Changing a nanobody against a methyltransferase-like protein

The target was a methylated-DNA-protein-cysteine methyltransferase-like protein from Gammaproteobacteria.

Target sequence: MDGGGARTPVTAKKFTDAARRREMLYAALAQVPAGKVVTYGQLAELAGLGRAARWVGTQLSNLPDDSRLPWHRVINQAGRLSVPEGSESWLEQCQRLRCEGVQVSNGRVSLPRYRWQP

Starting nanobody, numbered sequentially like the target: QVQLVESGGGLVQAGGSLRLSCAASGFISSNVILHWYRQAPGKEREWVAAIMLSDGLTHYADSVKGRFTISRDNAKNTVYLQMNSLKPEDTAVYYCNVKEYLSGTDYYEYWGQGTQVTVSS

Co-folded model of the target and the binder:
């Protein structure tokens, strides 16, 4: 049967992928080791999501407060923490990275030094 | 065993000052953030301020910046929240909260019982 076995509207697309894509993201994030960081774009590629850095950022911002996923290891392409400087999340990200031996100075992390290269 | 004891709440007129205390002891790690949160009746808990005990750096929510100051007395294992220029909207139960980090992903969280601050107009 050619693709014509489906009689759905030509433009209709369900949101069936979202939960699966989140699981792919979480699995990739869980693999980032302590003492290393990745960028949002790099994480999207590692998760098999292609160019999805913005979507990744949105998903990470929606994590529950008690999440054990290492969201703190994800920073932007400029080597900066993306959360507002001095905010509660900024403080937590800084402290978590420092616990892992990552130098954080004024919200900046050296990507040449700390970027995970699997 | 970790212990958190808040004190210093009370009734004060608008424009007045109060100093809250959080006596915090028994940690096994130096990687500790001490937070102040507050919660007014019928509202969600709101972050107010924090101090990173490892380096003493302090941070504040925009709503309290310039009016509230965190300080620390290491000899007494006590963190203070000095609240100046108080407004009726600062009325809330104030909570001391501590996150003690054992690693970047493993931490213990502790909450005090809270202390009531009431600012009358």
């Amino acid at each position: 049967m050619d693709g014509g076995g489906a009689r759905t509207p030509v433009t209709a697309k369900k949101f069936t992928d979202a939960a699966r894509r989140r699981e792919m993201l979480y699995a990739a994030l869980a693999q980032v080791p302590a003492g290393k960081v990745v960028t949002y774009g790099q994480l999207a590629e590692l998760a098999g999501l292609g160019r999805a850095a913005r979507w990744v950022g949105t998903q990470l911002s929606n994590l529950p407060d008690d999440s054990r996923l290492p969201w703190h290891r994800v920073i932007n392409q400029a080597g900066r923490l993306s959360v507002p400087e001095g905010s509660e999340s900024w403080l937590e990200q800084c402290q978590r990275l420092r616990c892992e031996g990552v130098q954080v100075s004024n919200g900046r992390v050296s990507l040449p030094r700390y970027r995970w290269q699997p | 065993q970790v212990q958190l004891v808040e004190s210093g709440g009370g009734l004060v007129q608008a424009g007045g000052s109060l100093r809250l205390s959080c006596a915090a002891s028994g940690f096994i790690s130096s990687n500790v953030i001490l937070h102040w949160y507050r919660q007014a009746p019928g509202k969600e808990r709101e972050w107010v301020a924090a101090i990173m005990l490892s380096d003493g750096l302090t941070h504040y929510a925009d709503s309290v910046k310039g009016r509230f100051t965190i300080s620390r007395d290491n000899a007494k294992n006590t963190v203070y929240l000095q609240m100046n220029s108080l407004k009726p909207e600062d009325t809330a139960v104030y909570y001391c909260n501590v996150k003690e980090y054992l690693s970047g992903t493993d931490y213990y969280e502790y909450w005090g019982q809270g202390t009531q601050v009431t600012v009358s107009s």

All structures and effects on binding below were computed, and none was measured.

The first mutant modified the binder through S30N, and its predicted affinity rose. In CDR1, S30 had made no lasting contact, while the longer asparagine just reached the target's Q95. So faint a contact did not fully explain the gain. This mutant became the template, the best design so far and the basis for further changes.

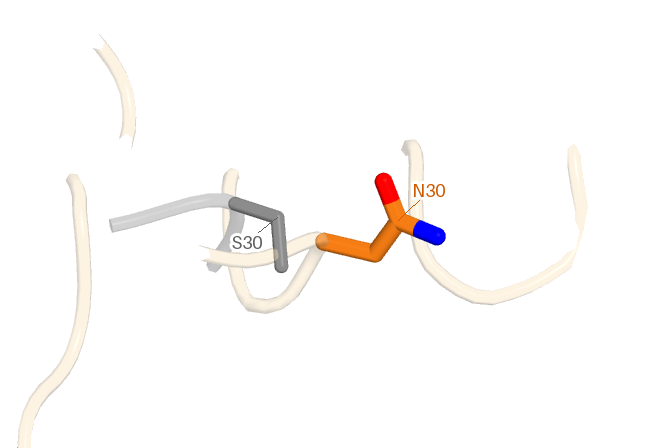
S30N, with no target residue near enough to draw; close-ups show old side chains in gray, new ones in orange and target residues in blue. These views use one predicted model apiece and draw its polar contacts as dashes; the text goes by what most predictions agree on, which may be fewer bonds.

With Y107A, the modelled complex seemed just as tightly bound. This CDR3 tyrosine had only grazed the target's R96, and alanine did the same, so the ring apparently contributed little. The binder's N31 gained a backbone hydrogen bond to target Q95, but the template stayed as it was.

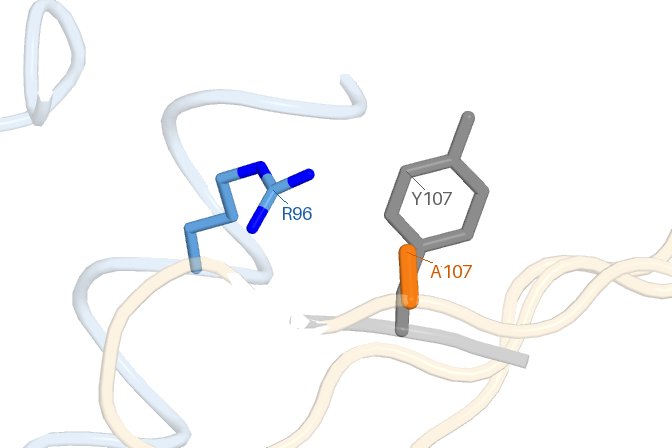
Y107A beside target R96.

The T105V mutant was predicted to bind more strongly than the template. In CDR3, T105 had rested against the target's R68 and P70, hydrogen bonding to the backbone of R68 and, through its own backbone, to R96. Valine, similar in shape but with a methyl in place of the hydroxyl, made only light contact with target R68, H72, R73 and R96. The lost bonds did not explain a gain, though valine may have been cheaper to shield from water. T105V was kept.

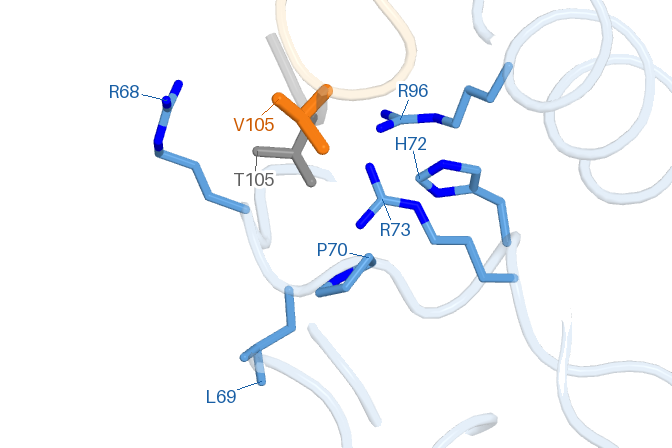
T105V among target R68, P70, H72, R73 and R96.

Next came S54G/G104L, which greatly worsened predicted binding. The binder's S54, in CDR2, had hydrogen bonded to target Q95, and the backbone of G104, in CDR3, to target R96. The mutant could not be placed reliably on the target, so its contacts were unknown. Glycine fits spaces and backbone angles that leucine cannot, but this pair alone could not show which change was responsible.

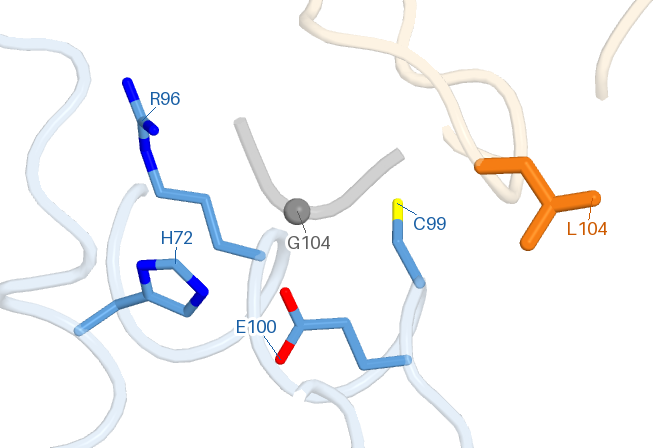
G104L laid onto the template's pose, near target H72, R96, C99 and E100.

The computed effect of S54G alone was neutral. Glycine gave up the serine's hydrogen bond to target Q95 and made no lasting contact of its own, so that bond seemed dispensable. This pointed to G104L as the likely source of the previous loss. The template was unchanged.

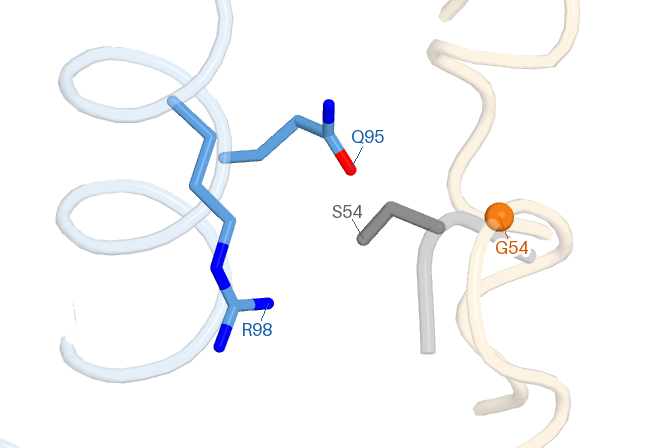
S54G near target Q95 and R98.

When the binder was modified through Y101S, its predicted affinity fell. The CDR3 tyrosine had lain across Q95, R96 and C99 on a target helix, whereas serine reached only Q95. The binder's N31 traded one hydrogen bond to Q95 for others involving backbone atoms, and its K99 gained one too. These apparently could not replace the surface covered by a ring, and the tyrosine stayed.

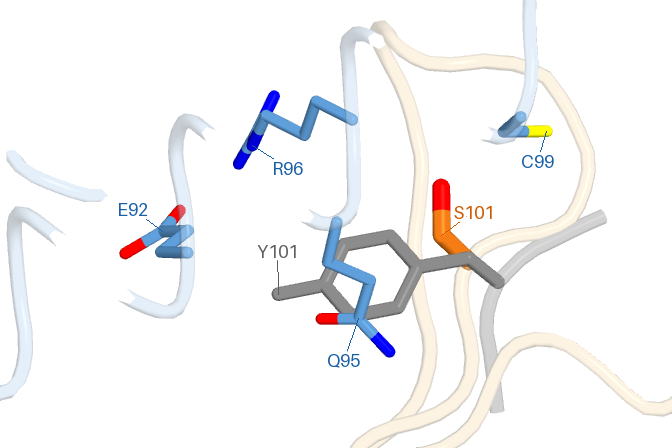
Y101S against target E92, Q95, R96 and C99.

With V105N, the modelled complex seemed more loosely bound. Where valine had made only glancing contacts, asparagine met the target's P70 and hydrogen bonded to R73, to the backbone of R68 and, through its own backbone, to R96. However, the binder's neighboring G104 lost its backbone bond to R96. The new bonds may not have repaid that loss and the cost of stripping water from an amide. Valine remained.

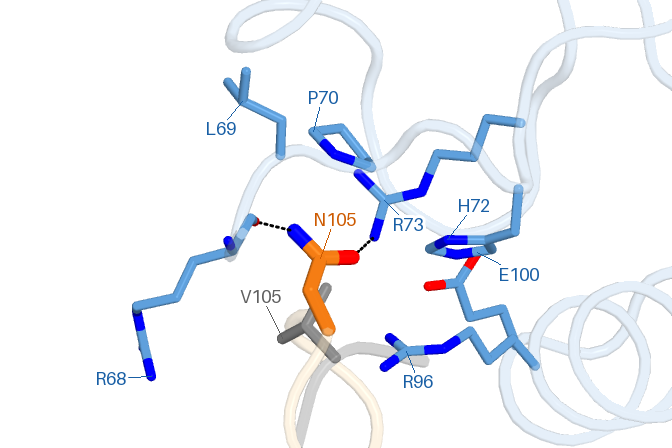
V105N among target R68, P70, H72, R73, R96 and E100.

The triple mutant I28L/V32T/E109R was predicted to bind more strongly than the template. Positions 28 in CDR1 and 109 in CDR3 had no lasting target contact before or after, and position 32 in CDR1 lost a faint one with target Q95. Elsewhere, the binder's K99 gained a salt bridge to target E92, while its N31 lost a hydrogen bond to Q95. The benefit was probably indirect and could not be assigned to one change. All three were carried forward.

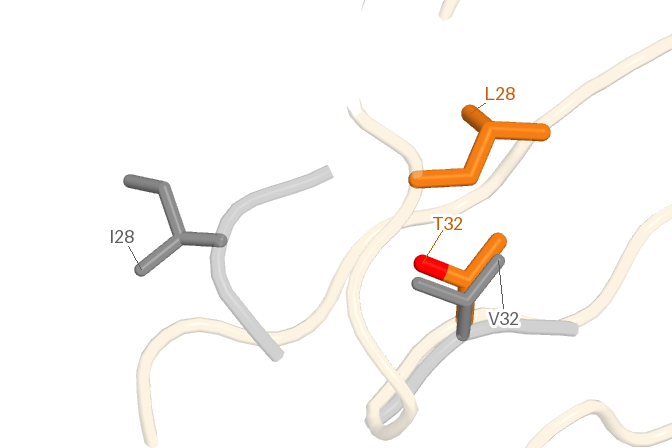
V32T and I28L, with no target residue near enough to draw.

The pair Y101F/V105T left predicted binding about where it was. F101 kept the tyrosine's contacts with target Q95, R96 and C99 and added E92. T105 replaced valine's light contacts with a backbone hydrogen bond to target R68 and packing against P70, while the binder's S54 lost a bond to R98. Since valine had earlier outdone threonine, opposing effects may have cancelled. The pair was not adopted.

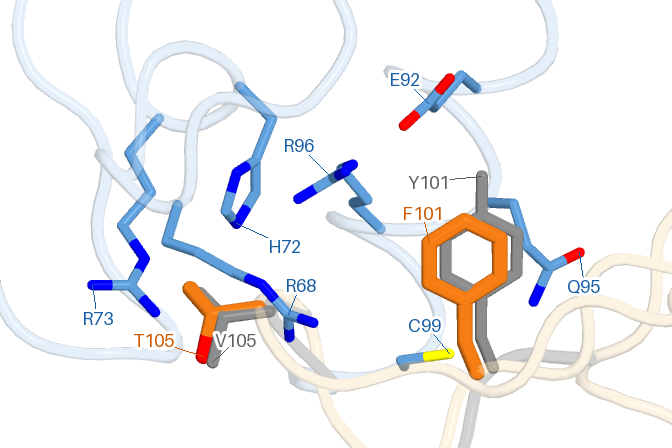
Y101F and V105T with target R68, H72, R73, E92, Q95, R96 and C99.

The effect of T58S on computed binding was neutral. Neither residue at this CDR2 position made lasting contact with the target, so removing a methyl group had little to disturb. The template kept its threonine.

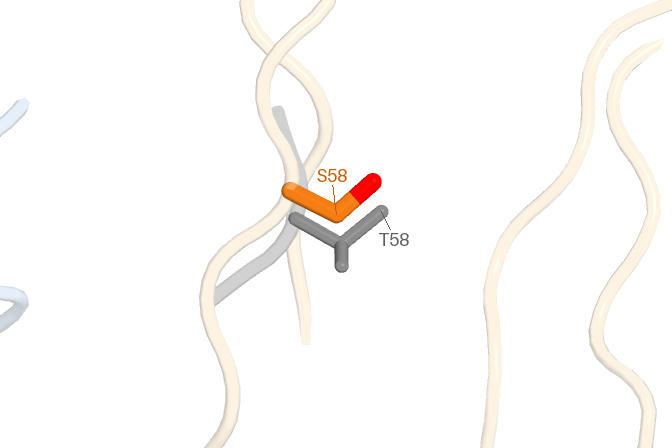
T58S, with no target residue near enough to draw.

Modifying the binder through V105E lowered its predicted affinity. In place of valine's light contacts, glutamate formed a salt bridge with the target's R73, but it also came close to the target's negative E100. As with asparagine, the binder's G104 lost its backbone bond to R96. The nearby arginines made an acid look suitable, yet repulsion and a disturbed loop may have outweighed the bridge. The change was dropped.

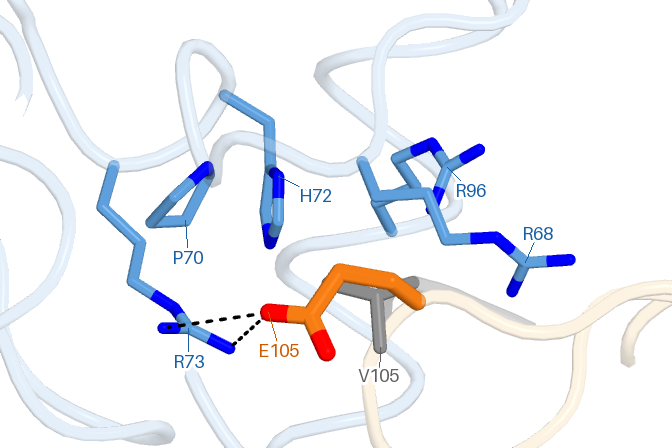
V105E among target R68, P70, H72, R73 and R96.

With N31D/M52L, the modelled complex seemed more loosely bound. In CDR1, N31 had sat against target C99, while aspartate only brushed Q95. In CDR2, M52 had covered target L91 and Q95, while the shorter, branched leucine scarcely reached L91. The binder also lost the D55 salt bridge to R98 and the S54 bonds to Q95 and R98. New contacts from its H59 to target G86 and its K99 backbone to Q95 apparently did not compensate. The blame could not be divided, and neither change was kept.

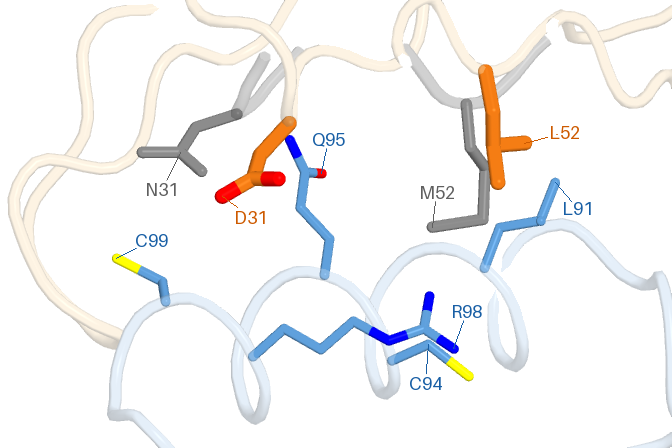
M52L and N31D near target L91, C94, Q95, R98 and C99.

The M52F/D106L mutant was predicted to bind far more weakly than the template. Phenylalanine kept methionine's contact with target L91 but exchanged Q95 for C94 and R98, and the binder's S54 again lost both hydrogen bonds. In CDR3, leucine gave up the D106 salt bridge to target R68 and found no other partner. The binder's N31 and K99 gained backbone bonds to Q95. The missing charge pair, the rigid ring or both could have caused the drop, and the template stood.

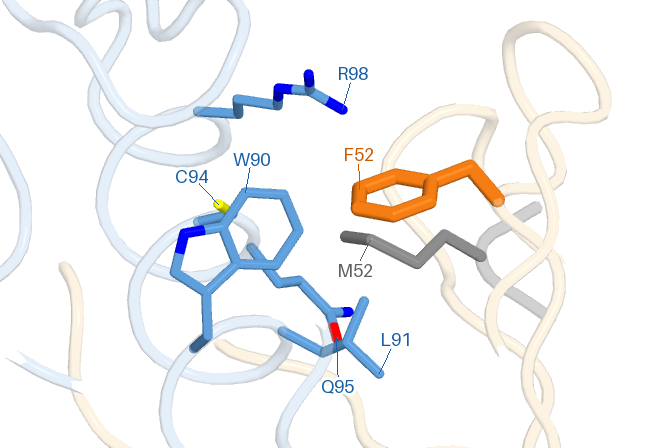
M52F against target W90, L91, C94, Q95 and R98.

Then came S54G/Y101F, which improved predicted binding. Glycine surrendered the serine's hydrogen bonds to target Q95 and R98, while phenylalanine again added target E92 to the tyrosine's contacts with Q95, R96 and C99. S54G had been neutral on an earlier template, which made the ring's broader contact a plausible explanation, but Y101F was never tested alone. Both changes entered the template.

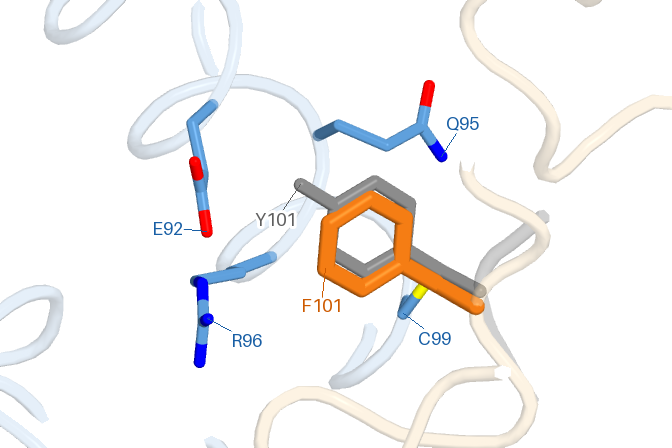
Y101F against target E92, Q95, R96 and C99.

The computed effect of F101Y/L102P was neutral. This time tyrosine touched the same target residues as phenylalanine, including E92, suggesting that the ring mattered more than its hydroxyl. Next door in CDR3, neither leucine nor proline held a target contact. The binder's G104 gained a backbone bond to target H72, and its K99 no longer sat close to the like-charged R96, but with no net gain the template was retained.

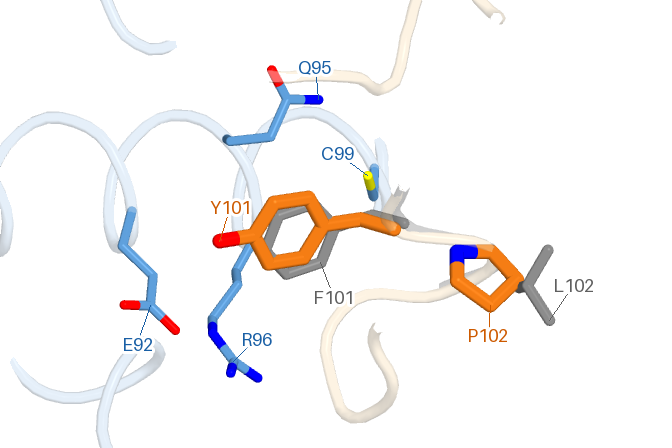
F101Y and L102P near target E92, Q95, R96 and C99.

When the binder was modified through I33S/H59W, its predicted affinity fell sharply. In CDR1, I33 had packed against target L91 and Q95, while serine offered only a hydrogen bond to Q95. In CDR2, tryptophan kept histidine's contacts with target W90 and L91 and added G86. The binder's framework W47 lost contact with L91, and its N31 shifted from C99 to Q95. Poorer hydrophobic cover of L91 was a likely cause, whether from the smaller serine, the bulkier tryptophan or both. Neither was kept.

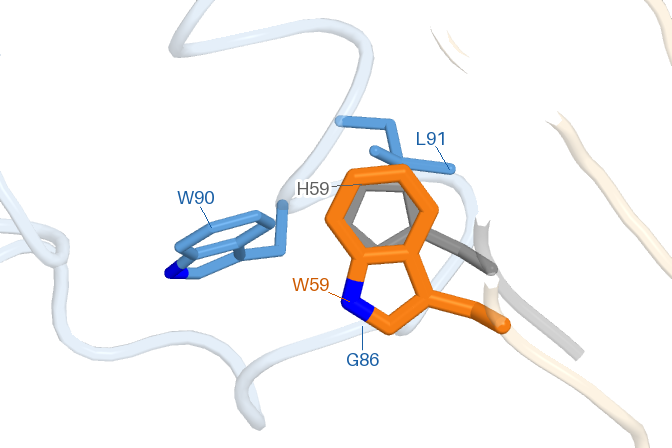
H59W beside target G86, W90 and L91.

With Y107D, the modelled complex seemed just as tightly bound. Tyrosine had skimmed the target's D65, D66 and R96, whereas aspartate formed a salt bridge with R96. Meanwhile, the binder's W47 lost contact with target L91. That may have offset the bridge, or the bridge may have been worth little in competition with water. The template did not change.

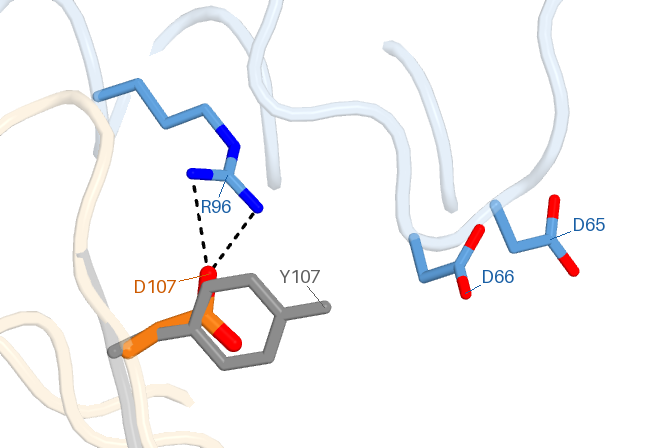
Y107D near target D65, D66 and R96.

The N31S/K99F mutant was predicted to bind much more weakly than the template. Serine traded the asparagine's contact with target C99 for a backbone bond to Q95. In CDR3, phenylalanine still lay against target E92 but could not form lysine's salt bridge. Neither relief from the like charge of target R96 nor a new bridge from the binder's R109 to E88 made up the difference. Leaving E92 beside a nonpolar ring was plausibly costly, though N31S may have contributed. Both were discarded.

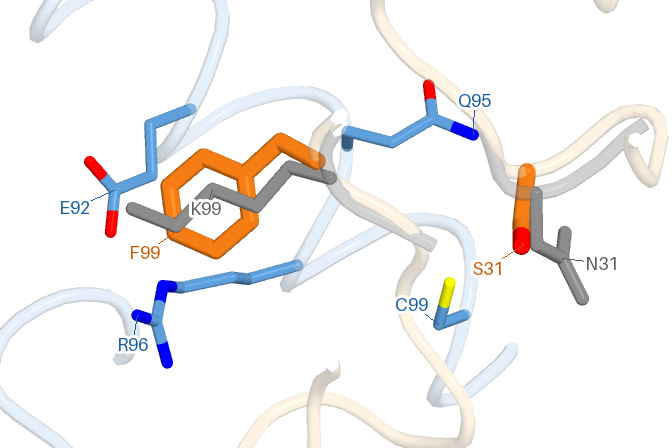
K99F and N31S near target E92, Q95, R96 and C99.

Trying Y107A on this later template left predicted binding essentially unchanged. The tyrosine's faint contacts with target D65, D66 and R96 disappeared, and alanine made none that lasted, again suggesting that this side chain carried little of the interface. The template was kept.

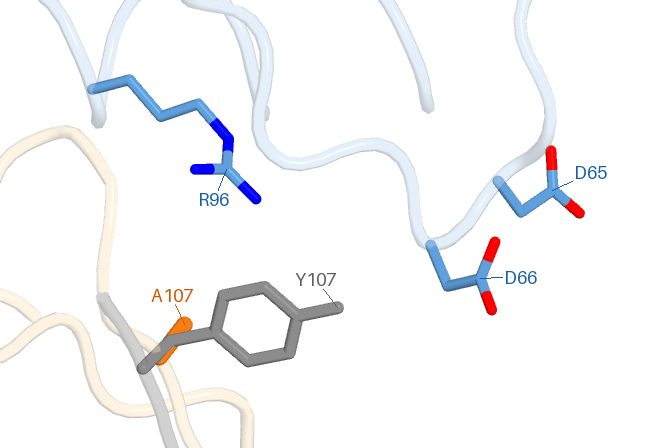
Y107A near target D65, D66 and R96.

The best design overall was the template reached with S54G/Y101F, carrying I28L/S30N/V32T/S54G/Y101F/T105V/E109R. It was predicted to bind far better than the starting nanobody, with a confidently modelled interface.

Final sequence: QVQLVESGGGLVQAGGSLRLSCAASGFLSNNTILHWYRQAPGKEREWVAAIMLGDGLTHYADSVKGRFTISRDNAKNTVYLQMNSLKPEDTAVYYCNVKEFLSGVDYYRYWGQGTQVTVSS

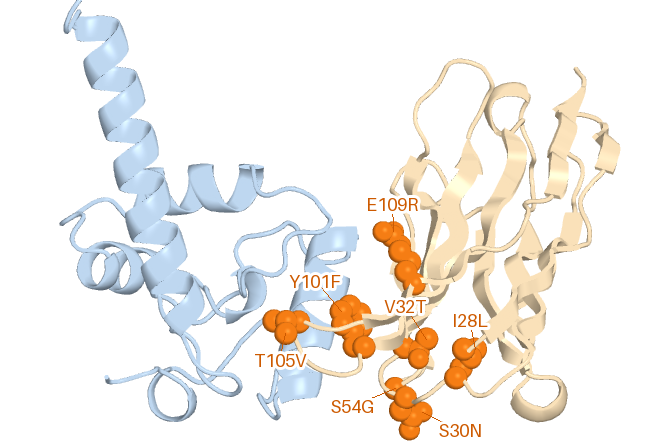
The final complex, with the target in pale blue, the binder in pale orange and side chains that differ from the start as orange spheres.

Taken together, the predictions favored close cover of the target's helical surface from E88 to C99. On the binder, that meant an aromatic ring at 101, either phenylalanine or tyrosine, across target Q95, R96 and C99. It also meant I33, W47, M52 and H59 around target L91, and N31 against C99. Mutants that replaced residues 31, 33, 52 or 59 all fared worse, although each carried two changes.

Around that core, the favored design paired binder K99 with target E92, D106 with R68 and D55 with R98, while framework Y37 hydrogen bonded to E88. Y37, W47 and D55 were never changed, so their value was inferred from contacts alone. In CDR3, the predictions favored glycine at 104, with its backbone bond to target R96, and a small nonpolar valine at 105. Binder positions 54, 58 and 107 tolerated the substitutions tried.

The predictions argued against serine at 101, asparagine or glutamate at 105 and, less directly, bulk at 104 or hydrophobic replacements for K99 and D106. Extra hydrogen bonds and salt bridges were no guarantee of a predicted gain, especially when existing packing or backbone contacts were lost along the way.